Shaping a nanobody against the phosphocarrier protein NPr

A tyrosine on a beta strand marks one face of NPr, a phosphocarrier protein from Pontiella, with valines, isoleucines and histidines nearby. This face is the target of a 115-residue nanobody. Every structure here is a prediction, and every change in binding is a computer model's judgment of it, with nothing measured.

Target sequence: MYLREKEGTLDTHSQIVRINSRFGLHMRPAAEISKVASNFDAIVVFYKGVRIAHAHSVVEMLMLGAFHGDELKMTSVGSDAKEALKAIADLLADYSDDQSPQDIDSEAA

Starting nanobody: QVQLVESGGGLVQAGGSLRLSCAASGFLLSSGVPAWYRQAPGKEREWVAAIDPYGGIKKYADSVKGRFTISRDNAKNTVYLQMNSLKPEDTAVYYCYVIGYDEYWGQGTQVTVSA

Modelled complex:
């Protein structure tokens, strides 16, 4: 994991996150991310190339088209920016697709 | 080619108001998160406000809540900071900033609030 913080700003953070779910960034992880993001005083956004999705919007995250193994840039701005970014990164790293018969629980992250 | 250009700064008496504008060219503001920062003499640059790409969610530093309002005009590719009830402590250079896949800073506009 790489986190580069721009000098002179404490309220702006970014990092690269990897999608560990075998089904990509689908409804269940998107809903969990949206719920977590709503707890923080920060604006969190995912980027896949030119596509952008707010972490508070399940629909936008689904439209991102993120597949298993994709790396997304994630940015966070606000009073809780660092904490929000960490919480969502941890959620993605720890995510399990145990509901799927095709999937072995992926702890990669 | 990519630019953020701030305007609207100046000298104002305490209790007064100013409206800052930041016009983006070479990219769409909806491709990232526009924000305002400020830097007072001898202090670190501090975050002031941010707005999500669609304008539905706005966040503010505690020091400006209730006095400052961030907004955007998609047709003009411009983000604004309305500053009301200004205090001498608000004196600073105000910077427009956008973070997306890339990160951009404006050159800054001076706001001076006299007692």
């Amino acid at each position: 994991m790489y986190l580069r913080e721009k000098e002179g700003t404490l309220d702006t953070h970014s990092q690269i996150v990897r999608i560990n779910s075998r089904f990509g960034l689908h409804m269940r992880p998107a809903a969990e991310i949206s719920k977590v993001a709503s707890n923080f005083d920060a604006i969190v956004v995912f980027y896949k190339g030119v596509r952008i999705a707010h972490a508070h919007s399940v629909v936008e995250m689904l439209m991102l088209g993120a597949f298993h193994g994709d790396e997304l840039k994630m940015t966070s701005v606000g009073s809780d920016a660092k904490e929000a970014l960490k919480a969502i990164a941890d959620l993605l790293a720890d995510y399990s697709d145990d509901q799927s018969p095709q999937d072995i629980d992926s702890e990669a992250a | 080619q990519v630019q953020l250009v701030e305007s609207g700064g100046g000298l104002v008496q305490a209790g007064g108001s100013l409206r800052l504008s930041c016009a983006a060219s070479g990219f769409l503001l909806s491709s990232g998160v526009p924000a305002w920062y400020r830097q007072a003499p001898g202090k670190e640059r501090e975050w002031v406000a941010a707005i999500d790409p669609y304008g539905g969610i706005k966040k503010y530093a505690d020091s400006v809540k209730g006095r400052f309002t961030i907004s955007r005009d998609n047709a003009k590719n411009t983000v604004y900071l309305q500053m009301n009830s200004l205090k001498p402590e608000d004196t600073a250079v105000y910077y427009c900033y956008v973070i997306g896949y890339d990160e951009y800073w404006g050159q800054g506009t001076q706001v001076t609030v006299s007692a």

Numbering runs sequentially along each chain, without an antibody numbering scheme. Mutated residues belong to the binder, and the residues they touch belong to the target. Each variant is built on and compared with the incumbent, the best design so far, which stays unless beaten.

What happens with I51W+G100L? Ile51 in CDR2 grazes Ile43, while Gly100 in CDR3 makes a backbone hydrogen bond to Lys73.

Result: The calculation disfavors the pair. Trp51 still only grazes Ile43, and the Leu100 backbone bonds to Tyr47 instead. The pose shifts, pulling the binder's Tyr37 and Tyr97 off the target's Thr12. Added bulk may be responsible, at either position.

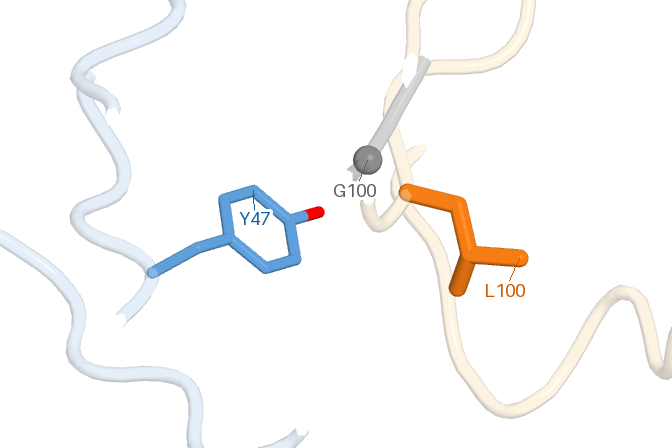
G100L beside the target's Tyr47, with the old side chain gray, the new one orange and target residues blue. These views use one predicted model apiece and draw its polar contacts as dashes; the text follows the consensus of the predictions, so the two can differ.

How does A50Q fare? Ala50 in CDR2 rests against Val77.

Result: It is strongly disfavored, and no reliable complex emerges. A long, polar glutamine probably cannot fit where a methyl group meets a hydrophobic surface.

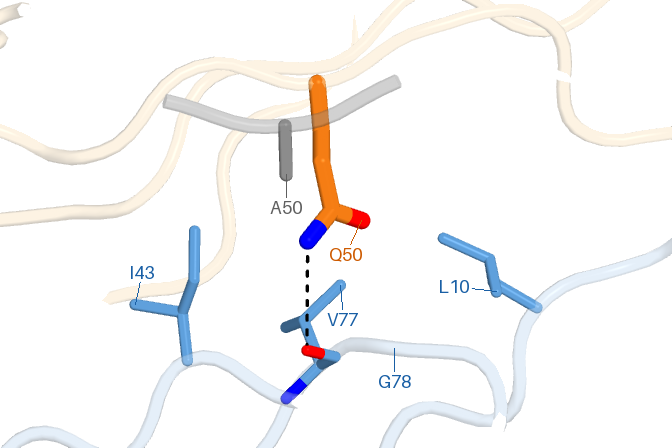
A50Q with the target's Leu10, Ile43, Val77 and Gly78.

What about K59P? Lys59 in CDR2 lies along Asp41, Ala42 and Ile43, forming a salt bridge with Asp41.

Result: This variant is disfavored. Pro59 reaches only Ile43, and the binder shifts, breaking its Gly100 bond to the target's Lys73. Lost reach, lost charge and proline's constrained backbone could all contribute.

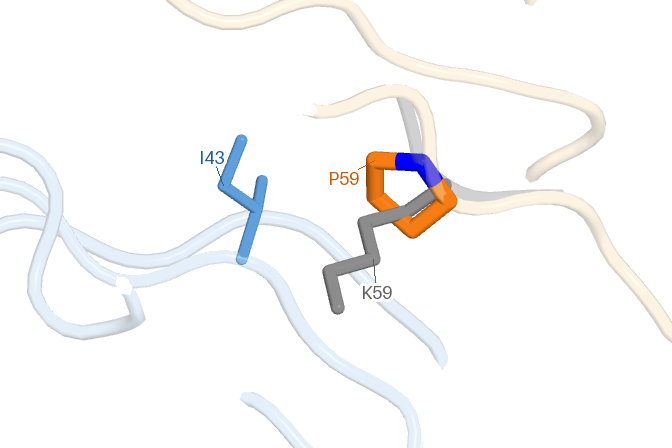
K59P near the target's Ile43, with the old binder laid onto the new pose.

What does V33G do? Val33 in CDR1 sits against Ile43, Val45 and Val77.

Result: The calculation disfavors glycine, which gives up those contacts and merely brushes Tyr47. The hydrophobic patch is likely left poorly covered.

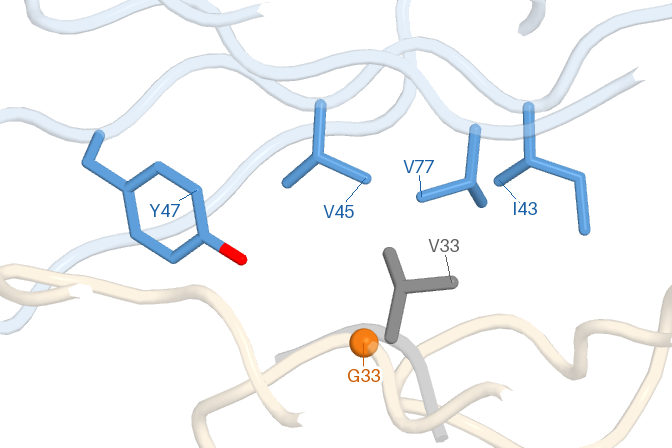
V33G with the target's Ile43, Val45, Tyr47 and Val77.

How does Y97E compare? Tyr97, at the base of CDR3, leans on Thr12.

Result: The calculation has no real preference, so the incumbent stays. Glu97 finds no lasting partner, but the binder's Glu103 gains a salt bridge to the target's Lys73, perhaps offsetting the loss.

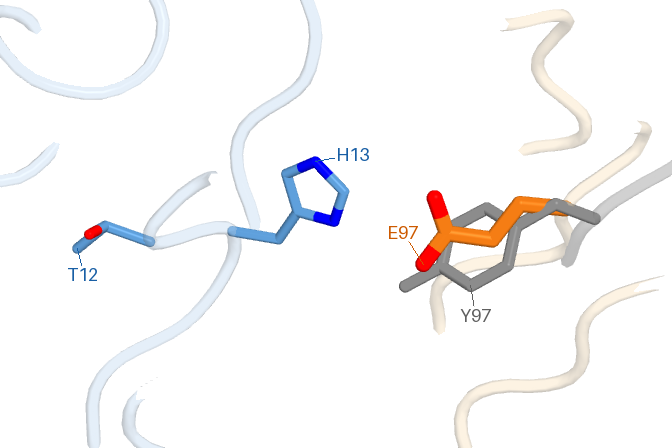
Y97E near the target's Thr12 and His13.

What follows from I51P+I99L? Ile51 skims Ile43, and Ile99 in CDR3 contacts Thr12 and Thr75 while its backbone bonds to Tyr47.

Result: The pair is heavily disfavored, leaving no trustworthy pose. Proline may distort the strand leading into CDR2, or leucine's different branching may fit poorly; the two cannot be separated.

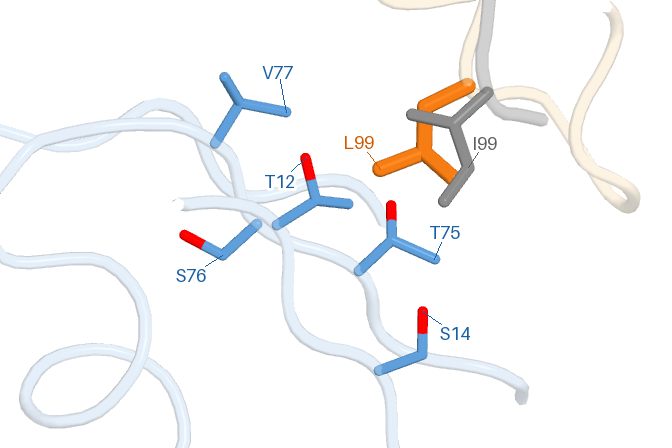
I99L with the target's Thr12, Ser14, Thr75, Ser76 and Val77.

What is the effect of V33I+P53I? Val33 covers Ile43, Val45 and Val77, and Pro53 in CDR2 touches Ile52 and His54.

Result: The calculation favors this variant, which becomes the incumbent. Ile33 keeps the same partners, while Ile53 adds Val45 and a backbone hydrogen bond to His54. The pose shifts away from the target's Thr12. Fuller hydrophobic coverage may explain the gain, along with the backbone NH that proline lacks, though neither mutation is tested alone.

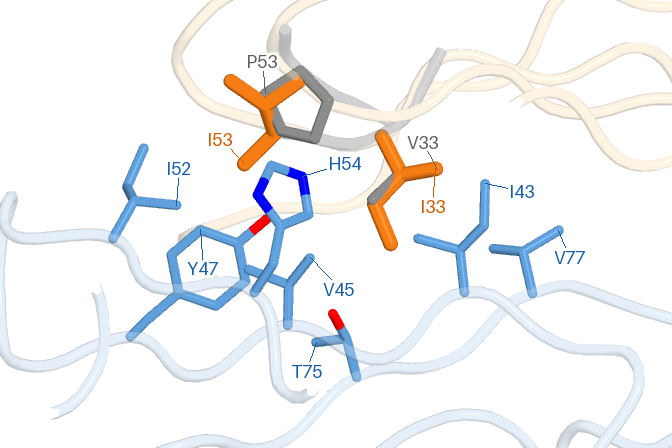
V33I+P53I with the target's Ile43, Val45, Ile52, His54 and Val77.

What does Y101L bring? Tyr101 in CDR3 holds Lys73 through a backbone hydrogen bond.

Result: Leucine is favored and carried forward. It keeps that bond and settles against Tyr47, while the binder's Gly100 also bonds to Lys73. The smaller side chain seems to fit better beside the target's ring.

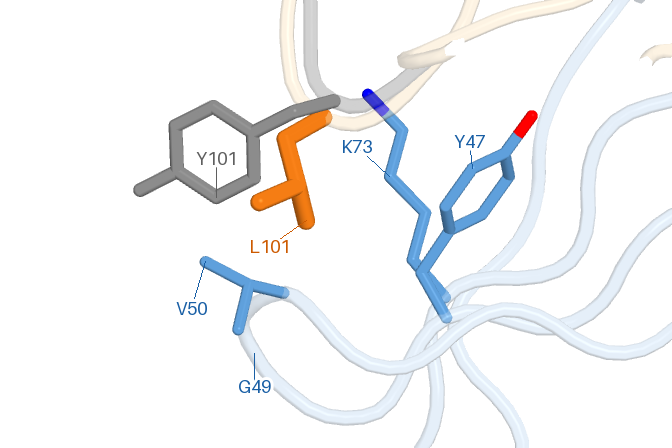
Y101L with the target's Tyr47, Gly49, Val50 and Lys73.

How does A50I+L101W turn out? Ala50 meets Val77, and Leu101 lies on Tyr47 with its backbone bonded to Lys73.

Result: The calculation strongly disfavors it and cannot place the binder with confidence. Crowding at position 50 would fit the glutamine outcome, but tryptophan may also be too large.

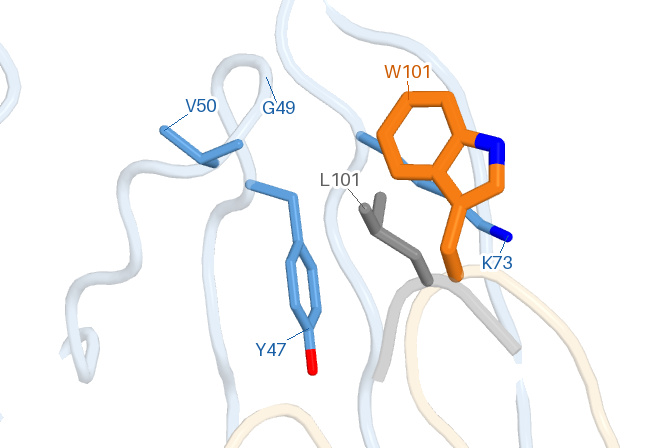
L101W with the target's Tyr47, Gly49, Val50 and Lys73.

What comes of G56I? Gly56 in CDR2 has no consistent contact with the target.

Result: It is neither favored nor disfavored, and is not kept. Ile56 also makes no lasting contact, and a hydrophobic group presumably offers little without a surface to cover.

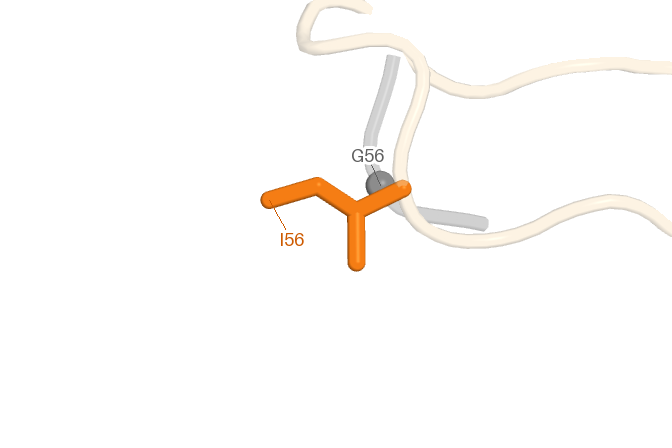
G56I, with no target residue close enough to draw.

And G100Q? Gly100 bonds to Lys73 through its backbone.

Result: Glutamine is disfavored by the calculation. The bond disappears, leaving only glancing contact with Tyr47, Lys73 and Thr75. As with leucine earlier, a side chain here may keep the backbone from lining up with the target's strand.

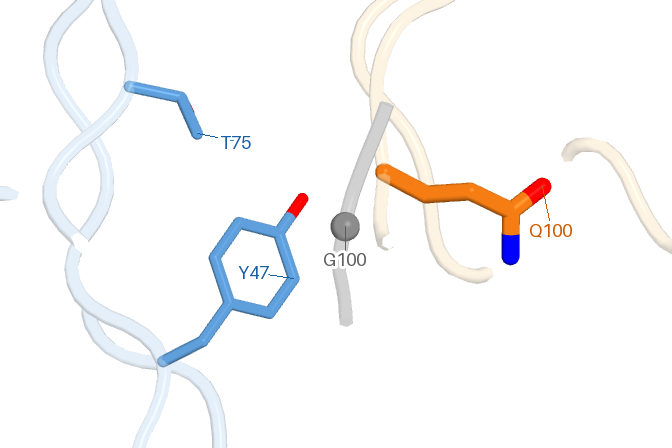
G100Q near the target's Tyr47 and Thr75.

Where does I53L lead? Ile53 touches Val45, Ile52 and His54, with a backbone bond to His54.

Result: The two come out about even, and isoleucine stays. Leu53 preserves all these interactions, and the binder's Ser31 gains a backbone bond to the target's Tyr47. Branching appears to matter little here.

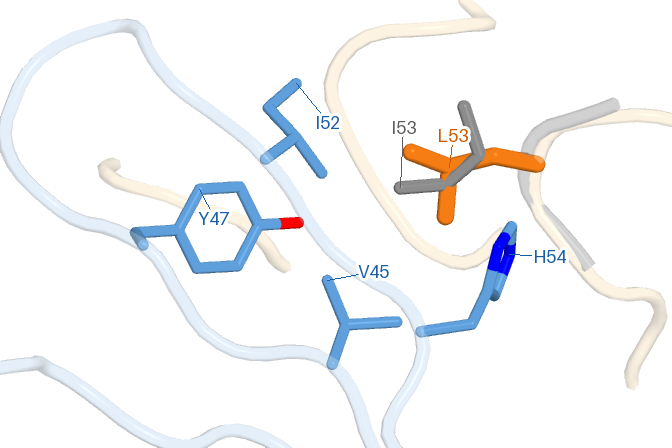
I53L with the target's Val45, Tyr47, Ile52 and His54.

What happens with D52Q+G100F? Asp52 in CDR2 sits against Ile43 and His54, and Gly100 bonds to Lys73.

Result: This pair is sharply disfavored, with no dependable binding mode. Phenylalanine is a plausible cause, given the other replacements of Gly100, but Gln52 may share the blame.

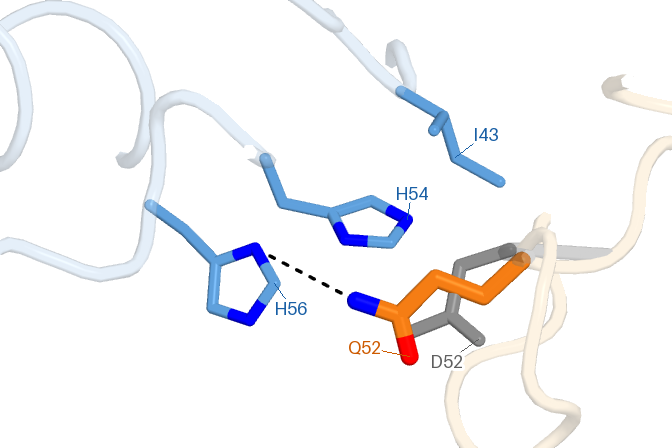
D52Q with the target's Ile43, His54 and His56.

How does I33L+I51G compare? Ile33 covers Ile43, Val45 and Val77, while Ile51 just reaches Ile43.

Result: The calculation rates it level with the incumbent, which remains. Leu33 extends to Thr75 and Ser76, Gly51 skims Ile43 and Val77, and the binder's Trp47 loses the target's Val77. Touching more residues does not necessarily strengthen predicted binding.

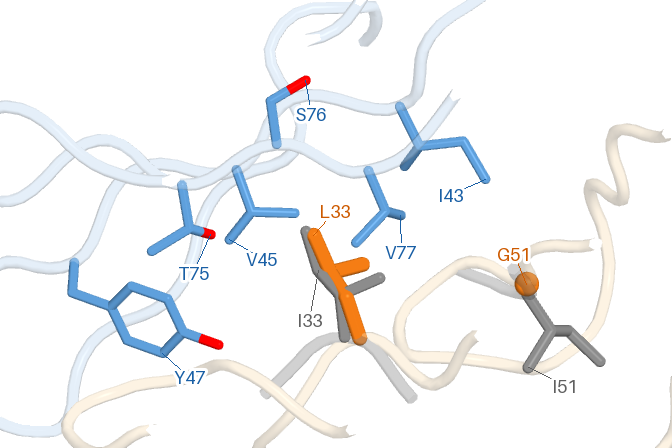
I33L+I51G with the target's Ile43, Val45, Thr75, Ser76 and Val77.

What about D52Y? Asp52 lies against Ile43 and His54.

Result: Tyrosine is disfavored. It adds Val45 and Ile52 as partners and hydrogen bonds to Glu60 and the His54 backbone. However, the binder's Ile53 loses its packing on the target's Val45 and Ile52 and its bond to His54. The ring seems to displace a better-fitting neighbor.

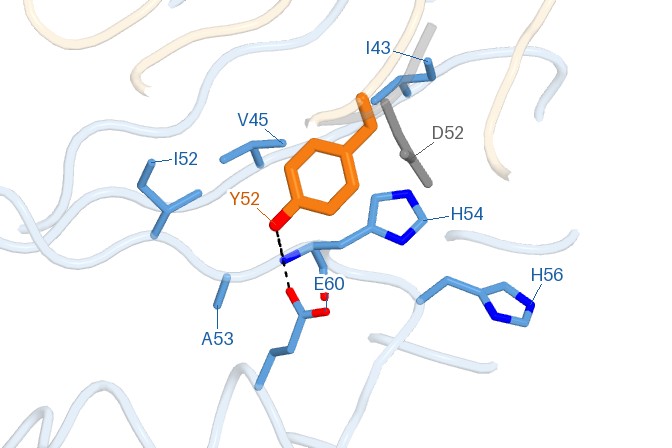
D52Y with the target's Ile43, Val45, Ile52, His54 and Glu60.

What does S31G+Y54K do? Ser31 in CDR1 brushes Tyr47 and Ile52, and Tyr54 in CDR2 rests on His54.

Result: The calculation is indifferent, and the pair is set aside. Gly31 makes a backbone bond to Tyr47, while Lys54 trades ring packing for a salt bridge with Glu60. Exposed charge pairs often gain little because water competes for both partners, which may apply here.

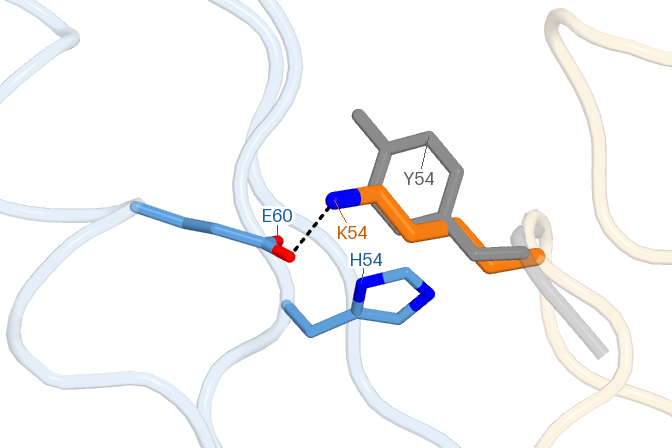
Y54K with the target's His54 and Glu60.

How does A50V+I53F fare? Ala50 touches Val77, while Ile53 contacts Val45 and Ile52 and bonds to His54.

Result: It is strongly disfavored, and no convincing complex forms. Every variant enlarging Ala50 has ended this way, suggesting a tight space, though Phe53 could clash too.

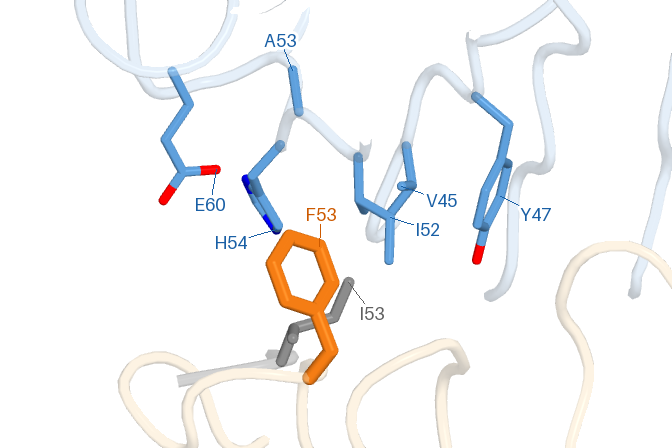
I53F with the target's Val45, Tyr47, Ile52 and His54.

What follows from P34G+D102G? Pro34 in CDR1 has no regular target contact, and Asp102 in CDR3 only grazes Lys73.

Result: The calculation favors the pair, making it the incumbent. Neither glycine adds a contact. Elsewhere, the binder's Ser31 bonds to Tyr47, its Ile33 reaches Ser76 and its Ile57 meets Ile43. More flexible loops may settle better, but the contacts do not clearly explain the gain or show which mutation supplies it.

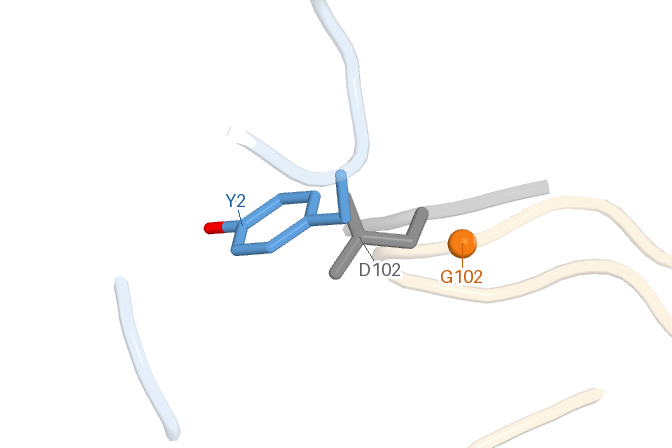
D102G with the target's Tyr2.

What is the effect of S31I+I53S? Ser31 now makes a backbone bond to Tyr47, and Ile53 contacts Val45, Ile52 and His54, also bonding to His54.

Result: This variant is disfavored. Both backbone bonds survive and Ser53 adds a hydrogen bond to His54, but the packing at position 53 is gone. Lost hydrophobic coverage is the likely cost, although Ile31 may contribute.

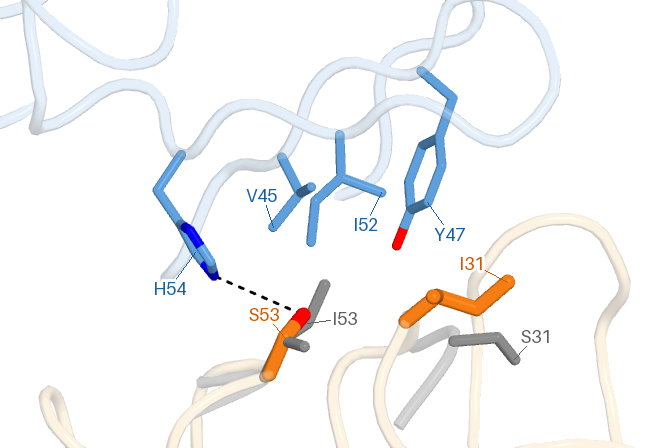
S31I+I53S with the target's Val45, Tyr47, Ile52 and His54.

The best design overall carries V33I+P34G+P53I+Y101L+D102G. The calculation favors it over the start by a wide margin and predicts its interface with confidence.

Final nanobody: QVQLVESGGGLVQAGGSLRLSCAASGFLLSSGIGAWYRQAPGKEREWVAAIDIYGGIKKYADSVKGRFTISRDNAKNTVYLQMNSLKPEDTAVYYCYVIGLGEYWGQGTQVTVSA

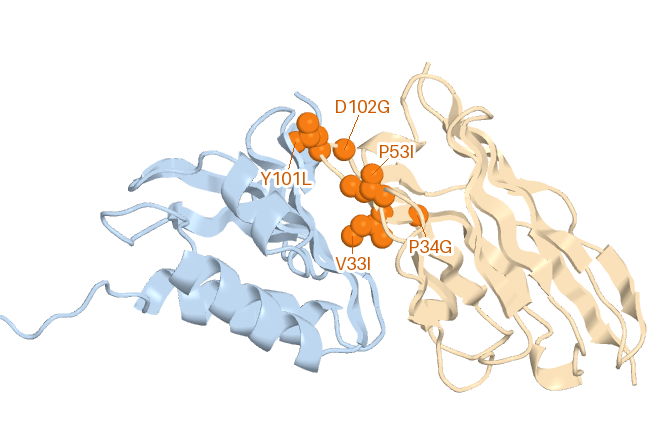
The whole final complex, with the target pale blue, the binder pale orange and side chains that differ from the start as orange spheres.

Against this target, the predictions favor medium-sized aliphatic side chains on the hydrophobic strands. Binder position 33 suits isoleucine, and probably leucine, over the target's Ile43, Val45 and Val77. Position 53 takes either one against the target's Val45, Ile52 and His54, and position 101 prefers leucine to tyrosine beside the target's Tyr47.

Backbone hydrogen bonds accompany this packing, from binder position 31 to Tyr47, from 53 to His54, and from 100 and 101 to Lys73. The predictions favor keeping the binder's Ala50 and Gly100 small, retaining Asp52 over tyrosine and Lys59 over proline, and placing glycines at 34 and 102 together.

They argue against enlarging those small residues, stripping the hydrophobic side chain from position 33 or probably 53, and gaining contacts at a neighbor's expense. Variants that add salt bridges at the edge of the site bring no net predicted benefit.